# Minibinder design against the thioesterase PaaI

The target was PaaI, a bacterial hydroxyphenylacetyl-CoA thioesterase, and the sequence used may represent a single domain. The site spanned helical surface, the edge of a sheet and nearby loops. All structures and effects on binding described here were computed, and none was tested experimentally.

Target sequence: MYEHDPASCGAGMVLESAGIGRARLSMQVRADMMNGHGTCHGGFVFMLADSAFQFACNSRNELTVAAADAIEFVRPGHTGDVLTAEAVERSLAGRSGVYDIAVTNQAGDIVALFRGKSRRIRGTVVPEAPETPEAESSR

Starting binder sequence: SDLEHIIKMLRALLRSGELKDPAMRRRAEELLRRGERAAKTGDEEEKRRVMNEIMHVLFEFFQSQ

The two are predicted to dock like this:
């Protein structure tokens, strides 16, 4: 956070698309994001994927937090790459959701695969989405 | 549309009472007005800009949870 304050602005993340159970964010890899081997620090890749996850799991306007995150780093990012994180909802059962996020470079190569598990929590009262009433059940 | 979706998220956040900082609430209200205007006029550059400003507000909120 401190080397990228504020994190979203400092990393240059851009929201490309958003909807119910989905989000797409992008980030250009800058030279100052490199590790000592000249590849993008995994922390930036993680932040991009996690941001896409947060938008997807909160897309129904019911306060939702991460219960678990897992990432697999598949391919390095390089200076000048445009990384895109695409989040899709795989399952929503009661208060629990599962989301898959793929991070790809401009060539369509997989850079990382991320799975987020979400949980809807109390503390925010919002209307349930009309088109999926049986998918959002606090009962 | 993407902008309409993000506007709905921001409006829901404001209605929830979870934005405690008055300055942040004013910022969010301003962004709602800008977003609604951009959607009506169809100014694609302003739509993209306001959508990303809203994204940053929402991102900060999500990180605080």
């Amino acid at each position: 956070m401190y080397e990228h304050d504020p994190a979203s602005c400092g990393a240059g993340m851009v929201l490309e698309s958003a909807g119910i159970g989905r989000a797409r964010l992008s980030m250009q890899v800058r030279a100052d994001m490199m590790n000592g081997h000249g590849t993008c620090h995994g922390g930036f890749v993680f932040m991009l994927a996690d941001s896409a996850f947060q938008f997807a799991c909160n897309s129904r306007n019911e306060l939702t937090v991460a219960a678990a995150d897992a990432i697999e780093f598949v391919r390095p990012g390089h200076t000048g790459d445009v990384l895109t994180a695409e989040a899709v909802e795989r399952s929503l059962a009661g208060r629990s959701g599962v989301y898959d996020i793929a991070v790809t470079n401009q060539a369509g190569d997989i850079v990382a695969l991320f799975r987020g598990k979400s949980r809807r929590i109390r503390g925010t009262v919002v209307p349930e989405a009309p088109e999926t009433p049986e998918a959002e059940s606090s009962r | 549309s993407d902008l309409e979706h993000i506007i709905k998220m921001l409006r829901a956040l404001l209605r929830s009472g979870e934005l405690k900082d008055p300055a942040m609430r004013r910022r969010a209200e301003e962004l709602l007005r800008r977003g609604e205007r951009a959607a009506k006029t169809g100014d694609e550059e302003e739509k993209r800009r306001v959508m990303n400003e809203i994204m940053h507000v929402l991102f900060e909120f999500f990180q605080s949870q």

The 65-residue minibinder faced the target with its first and third helices, which lay against target residues including Leu15, Ala18, Phe55 and Asn58. Each trial was built on, and compared with, the best design up to that point, called the current lead.

## Trial 1: L58S

The predicted affinity for L58S showed a decline from the current lead, the starting design. Binder Leu58, in helix 3, had rested against target Phe55. Serine still reached the ring, but a small polar side chain probably covered it less well. The mutation was dropped.

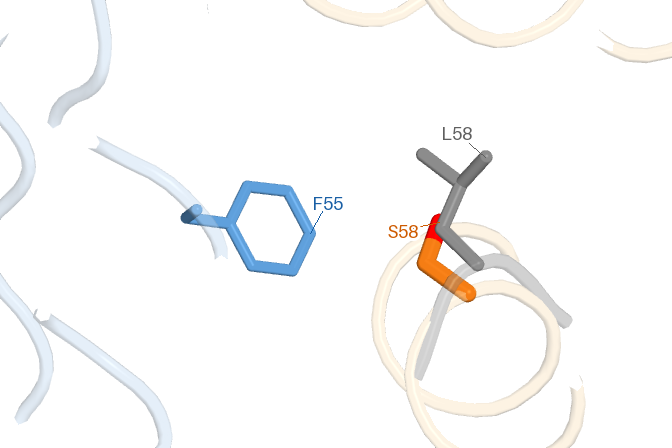
L58S beside target Phe55, with the old side chain in gray, the new one in orange and target residues in blue. Here and below, any dashes link polar atoms that lie close in one sampled model; the text goes by what most predictions agree on, which may be fewer bonds.

## Trial 2: H5G

Applied to the current lead, H5G strongly disfavored predicted binding and was rejected. Binder His5, in helix 1, had lain across target Ala18, Gly19, Ile20 and Ser59. With glycine, the binder could not be placed reliably. Glycine removes the side chain and tends to destabilize helices, and either effect may have contributed.

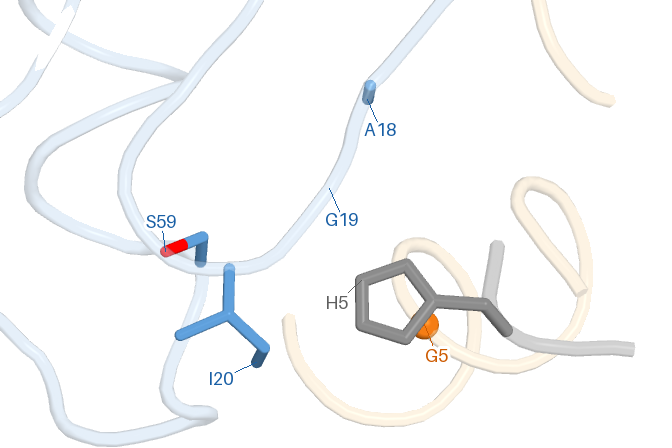
H5G with target Ala18, Gly19, Ile20 and Ser59.

## Trial 3: F62W

Once F62W was introduced, the modelled interaction strengthened. Near the end of binder helix 3, tryptophan met the same target residues as phenylalanine had: Gln54, Phe55 and Asn58. Its larger ring plausibly covered this partly aromatic, partly polar patch more fully. Binder Met9 and Phe59 also came into contact with target Phe55. This variant became the current lead.

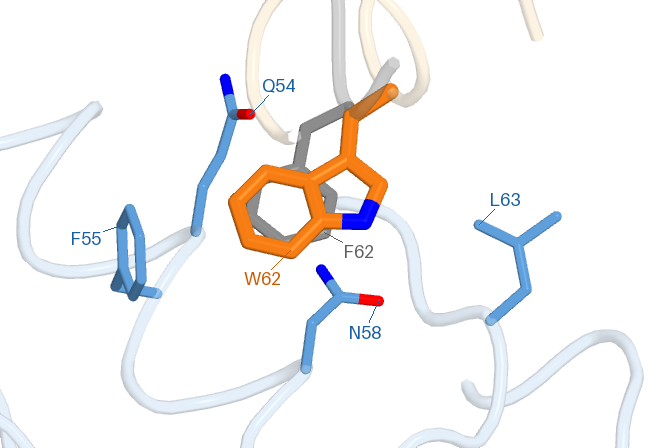
F62W with target Gln54, Phe55, Asn58 and Leu63.

## Trial 4: M9A+E18L

For the M9A+E18L variant, the predicted affinity declined sharply. Binder Met9, in helix 1, had touched target Phe55 and Ser59, while binder Glu18, in the following loop, formed a salt bridge with target Arg122. Alanine shortened a hydrophobic side chain and leucine removed the charge. No dependable binding arrangement emerged, and the loss could not be assigned to either mutation. Neither was kept.

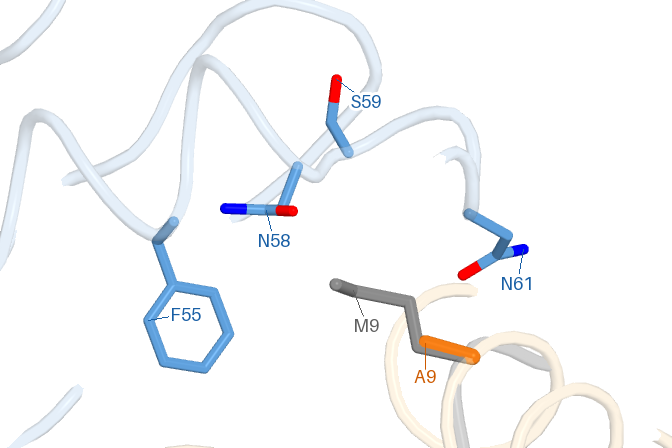
M9A with target Phe55, Asn58, Ser59 and Asn61, the variant superimposed on the earlier design's pose.

## Trial 5: H5Y

Given H5Y, the binder was expected to bind the target worse, and histidine stayed. Tyrosine kept the contacts with target Ala18 and Gly19 and formed a hydrogen bond to the backbone of target Ser59, but lost target Ile20. Together with the glycine result, this suggested that the spot suited a side chain of histidine's size and shape.

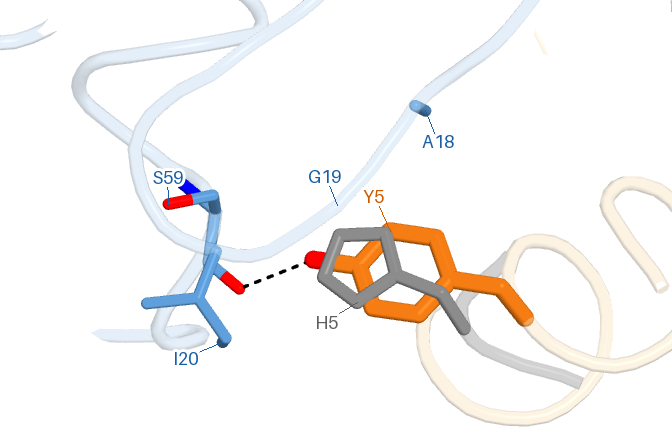
H5Y with target Ala18, Gly19, Ile20 and Ser59.

## Trial 6: N52Q

The predicted affinity for N52Q showed no real departure from the current lead. Binder Asn52, in helix 3, touched target Val14 and hydrogen-bonded to the backbone of target Leu15. The longer glutamine did both and also bonded to the backbone of target Met13. Either amide apparently suited this strand edge, and the lead was unchanged.

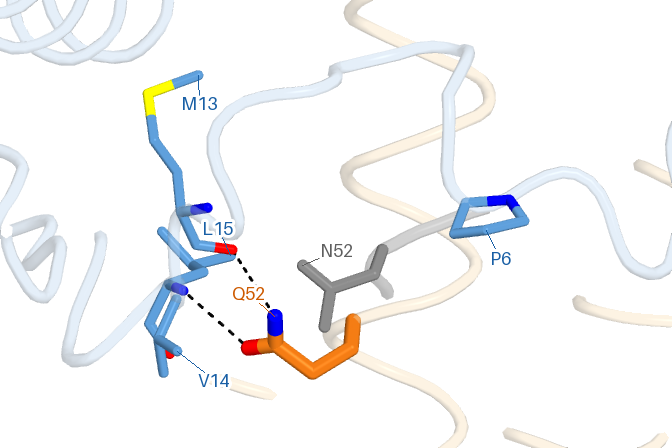
N52Q with target Pro6, Met13, Val14 and Leu15.

## Trial 7: F59W

Applied to the current lead, F59W was about neutral for predicted binding and was not adopted. Binder Phe59, in helix 3, had contacted target Leu25, Ser51, Gln54 and Phe55. Tryptophan lay instead against target Pro6, Ala7, Ser8, Met13 and Met47, while staying on Ser51 and hydrogen-bonding to it. Binder Gln65 lost target Leu63 and Arg122. The gains and losses may have cancelled.

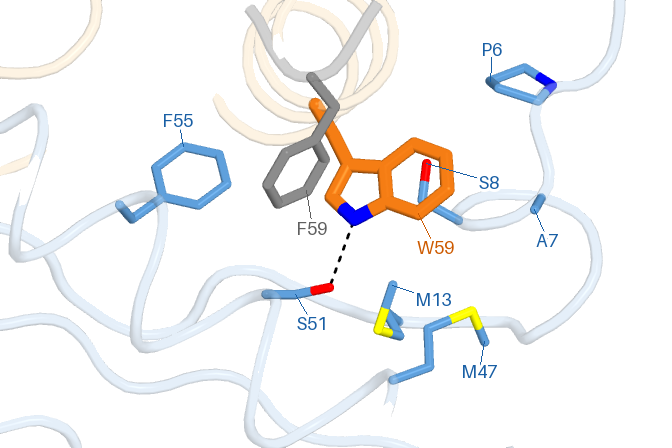
F59W with target Pro6, Ala7, Ser8, Met13, Met47, Ser51 and Phe55.

## Trial 8: F59L

Once F59L was introduced, the modelled interaction strengthened, giving a new current lead. Leucine kept only target Ser51 and Phe55 from phenylalanine's contacts. Binder Met9 regained target Asn58, while binder His5 lost target Ile20 and binder Gln65 lost its hydrogen bond to target Arg122. These contacts did not explain the gain, though a compact hydrophobic side chain may have seated more easily than either ring.

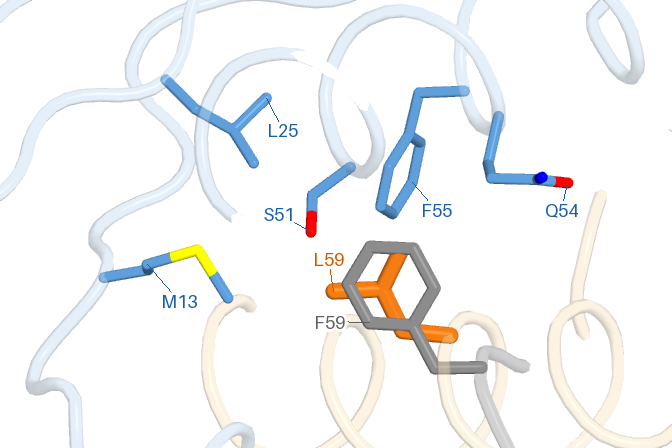
F59L with target Met13, Leu25, Ser51, Gln54 and Phe55.

## Trial 9: M55E

For the M55E variant, the predicted affinity declined, so methionine was retained. Binder Met55, in helix 3, had lain among the hydrophobic target residues Met13, Val14, Leu15, Leu25 and Phe55. Glutamate kept only Leu15 and Phe55. It hydrogen-bonded to the Leu15 backbone, but binder Asn52 lost its own bond there. Burying a charge in this patch was probably costly.

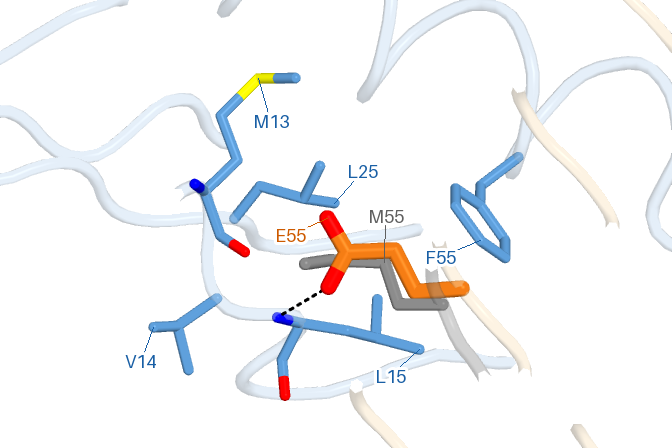
M55E with target Met13, Val14, Leu15, Leu25 and Phe55.

## Trial 10: A12I

Given A12I, the binder was expected to bind about as well as before. Alanine and isoleucine at this helix 1 position both touched target Asn61. The extra hydrophobic bulk found no new partner and seemed to offer little beside a polar loop residue. Alanine stayed.

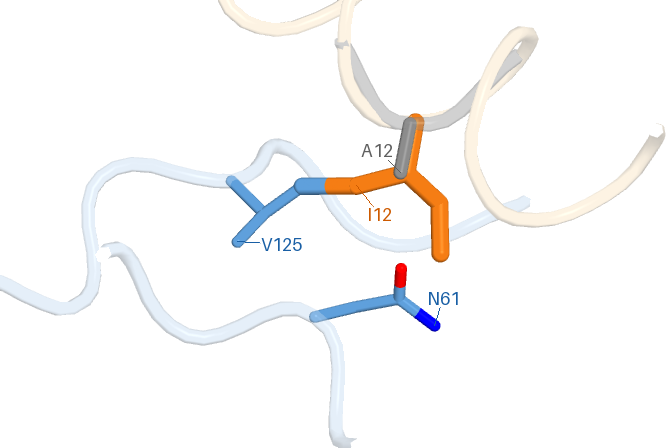
A12I with target Asn61 and Val125, the old binder superimposed on the new pose.

## Trial 11: N52Q+Q63N

The predicted affinity for N52Q+Q63N showed an improvement over the current lead, and both mutations were carried forward. Binder Gln52 preserved the contact with target Val14 and the hydrogen bond to the target Leu15 backbone, and also nestled against Leu15. Near the end of helix 3, binder Gln63 had grazed target Ser8 and Ser51, whereas Asn63 grazed target Asp50 and Gln54. N52Q alone had been neutral on an earlier lead and Q63N was not tested separately, so the source of the gain remained unclear.

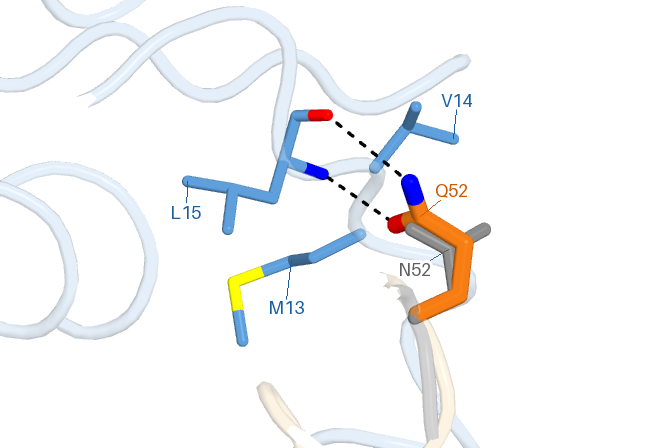
N52Q with target Met13, Val14 and Leu15, the old binder superimposed on the new pose.

## Trial 12: H5G+E60K

Applied to the current lead, H5G+E60K disfavored predicted binding and was discarded. Binder Gly5 gave up histidine's contacts with target Ala18, Gly19 and Ser59, and binder Asp2 lost its hydrogen bond to target Ser17. In helix 3, binder Glu60 had only brushed target Pro6, whereas lysine reached the oppositely charged target Asp5. Trial 2 made glycine the likelier cause, although the effect of lysine was not isolated.

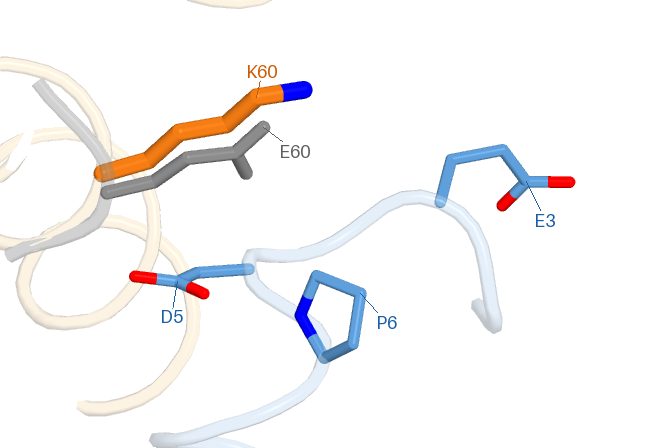
E60K with target Glu3, Asp5 and Pro6.

## Trial 13: D2W

Once D2W was introduced, the modelled interaction weakened. Binder Asp2, at the start of helix 1, had hydrogen-bonded to target Ser17 and the backbone of target Ala18. Tryptophan spread along the target strand from Leu15 to Ala18 without those bonds, and binder Met51 and Gln52 no longer sat closely against target Leu15. Broader coverage apparently did not replace the polar pairing, and aspartate was kept.

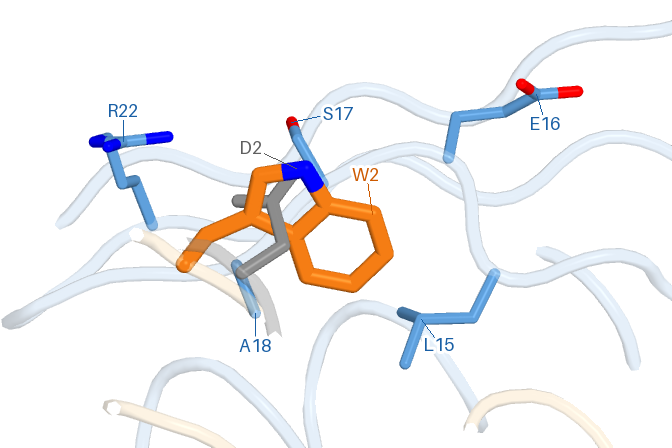
D2W with target Leu15, Glu16, Ser17, Ala18 and Arg22.

## Trial 14: R15F+L59M

For the R15F+L59M variant, the predicted affinity declined, and neither mutation was retained. Binder Arg15, in helix 1, had marginal contact with target Val126, and phenylalanine found no lasting partner. Binder Met59 kept target Ser51 and Phe55 and added target Ser8, but binder Met55 lost target Met13 and binder Gln52 loosened against target Leu15. The longer side chain may have disturbed its neighbors, though R15F could also have been responsible.

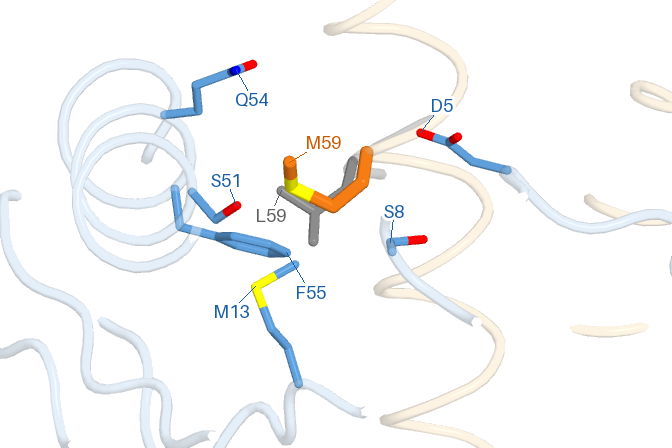
L59M with target Asp5, Ser8, Met13, Ser51, Gln54 and Phe55.

## Trial 15: E60H

Given E60H, the binder was expected to bind much as before, and the lead stood. Where binder Glu60 had skimmed target Pro6, histidine touched target His4 and Asp5 and hydrogen-bonded to the His4 backbone. Binder Met24 also reached target His4. Contacts with the target's N-terminal segment, which may be flexible, seemed to be worth little.

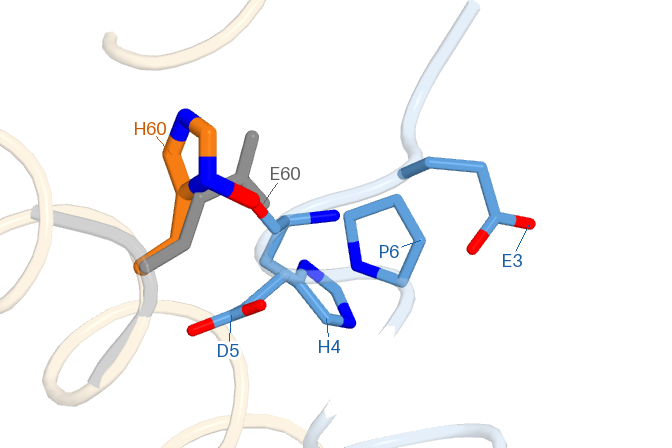
E60H with target Glu3, His4, Asp5 and Pro6.

## Trial 16: L59E

The predicted affinity for L59E showed a large decline from the current lead, and leucine remained. Like leucine, glutamate touched target Phe55, and it also hydrogen-bonded to target Ser8 and Ser51. Those bonds probably could not repay the cost of pulling a charge out of water and setting it beside an aromatic ring.

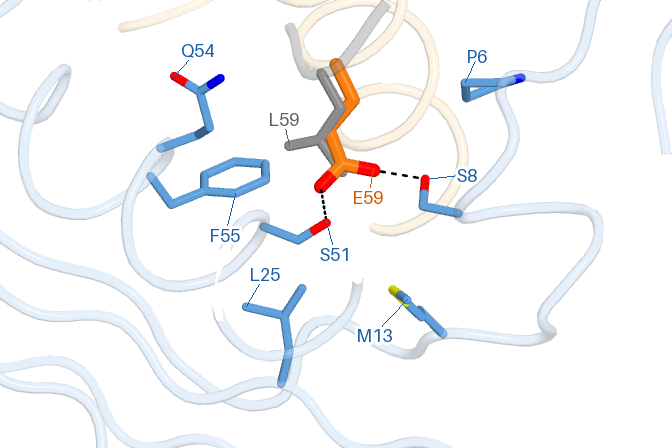
L59E with target Pro6, Ser8, Met13, Leu25, Ser51, Gln54 and Phe55.

## Trial 17: H56N

Applied to the current lead, H56N was roughly neutral for predicted binding and was not taken up. Binder His56, in helix 3, had leaned on target Cys9, while the smaller asparagine made no persistent contact. The Cys9 contact therefore appeared dispensable.

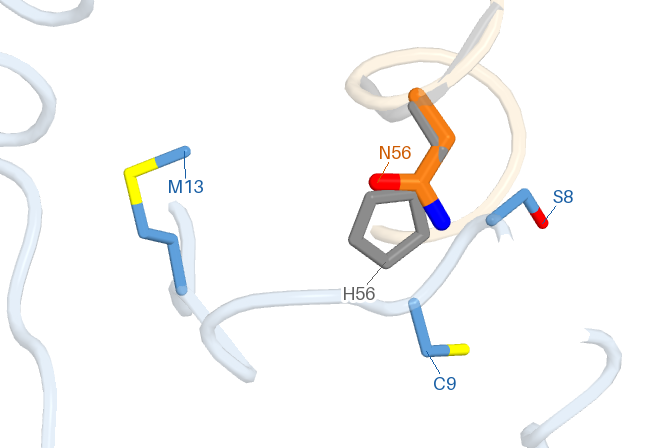
H56N with target Ser8, Cys9 and Met13.

## Trial 18: H5G

Once H5G was introduced alone into the current lead, the modelled interaction weakened, and histidine was again retained. The contacts with target Ala18, Gly19 and Ser59 disappeared, as did the hydrogen bond from binder Asp2 to target Ser17. Glycine was thus enough to cause a decline like that in trial 12. The penalty was milder than in trial 2, perhaps because helix 3 now held the binder in place better.

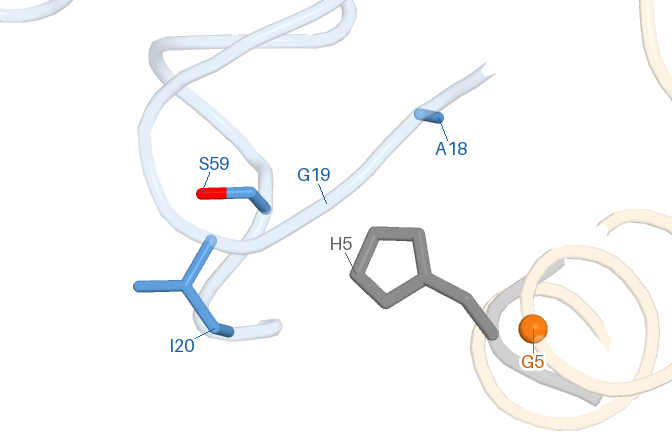
H5G with target Ala18, Gly19, Ile20 and Ser59.

## Trial 19: R33K

For the R33K variant, the predicted affinity held about steady. Neither arginine nor lysine at this position in binder helix 2 engaged the target consistently, and the swap preserved the positive charge, so little changed. Arginine stayed.

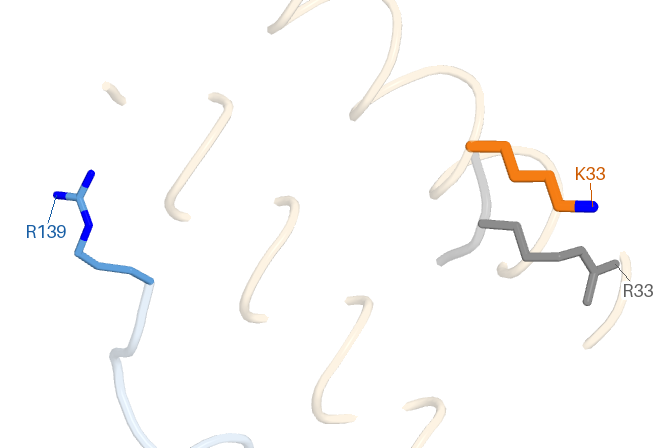
R33K with target Arg139.

## Final design

The best design was the lead from trial 11, carrying N52Q+F59L+F62W+Q63N. It was predicted to bind far better than the starting design, and its interface was modelled with confidence.

Final binder sequence: SDLEHIIKMLRALLRSGELKDPAMRRRAEELLRRGERAAKTGDEEEKRRVMQEIMHVLLEFWNSQ

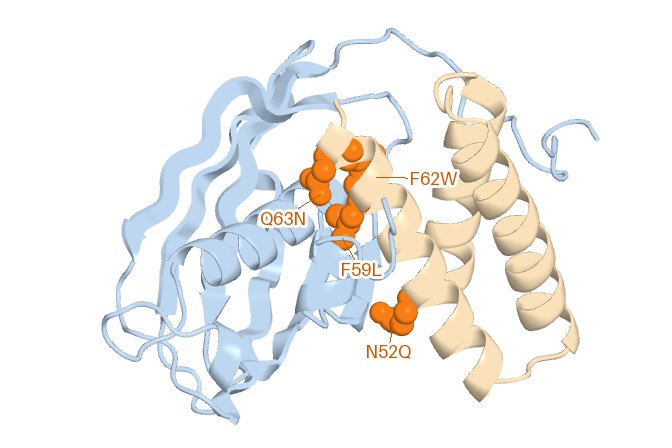
The final complex, with the target in pale blue, the binder in pale orange and side chains that differ from the start as orange spheres.

## What the target wants from a binder

The predictions favored hydrophobic coverage of target Phe55 and Leu15. Binder Ile6, Met9, Met55, Leu58, Leu59 and Trp62 surrounded Phe55, while binder Ile6, Met51 and Met55 covered Leu15. Size preferences were local: binder position 62 did better with tryptophan than phenylalanine, whereas position 59 did best with compact leucine.

Around this core, the predictions favored binder Asp2 hydrogen-bonding to target Ser17 and Ala18, and binder His5 lying over target Ala18, Gly19 and Ser59. An amide at binder position 52 suited the target Leu15 backbone, with glutamine favored when paired with binder Asn63. The salt bridge from binder Glu18 to target Arg122 was present in the final model, but its value was never isolated.

The predictions argued against glutamate at binder positions 55 and 59, serine at 58, glycine or tyrosine at 5, and tryptophan at 2. Binder positions 12, 33, 56 and 60 tolerated the single mutations tried. Added hydrogen bonds or broader contact did not in themselves improve predicted binding, particularly when they brought a charge into the hydrophobic core.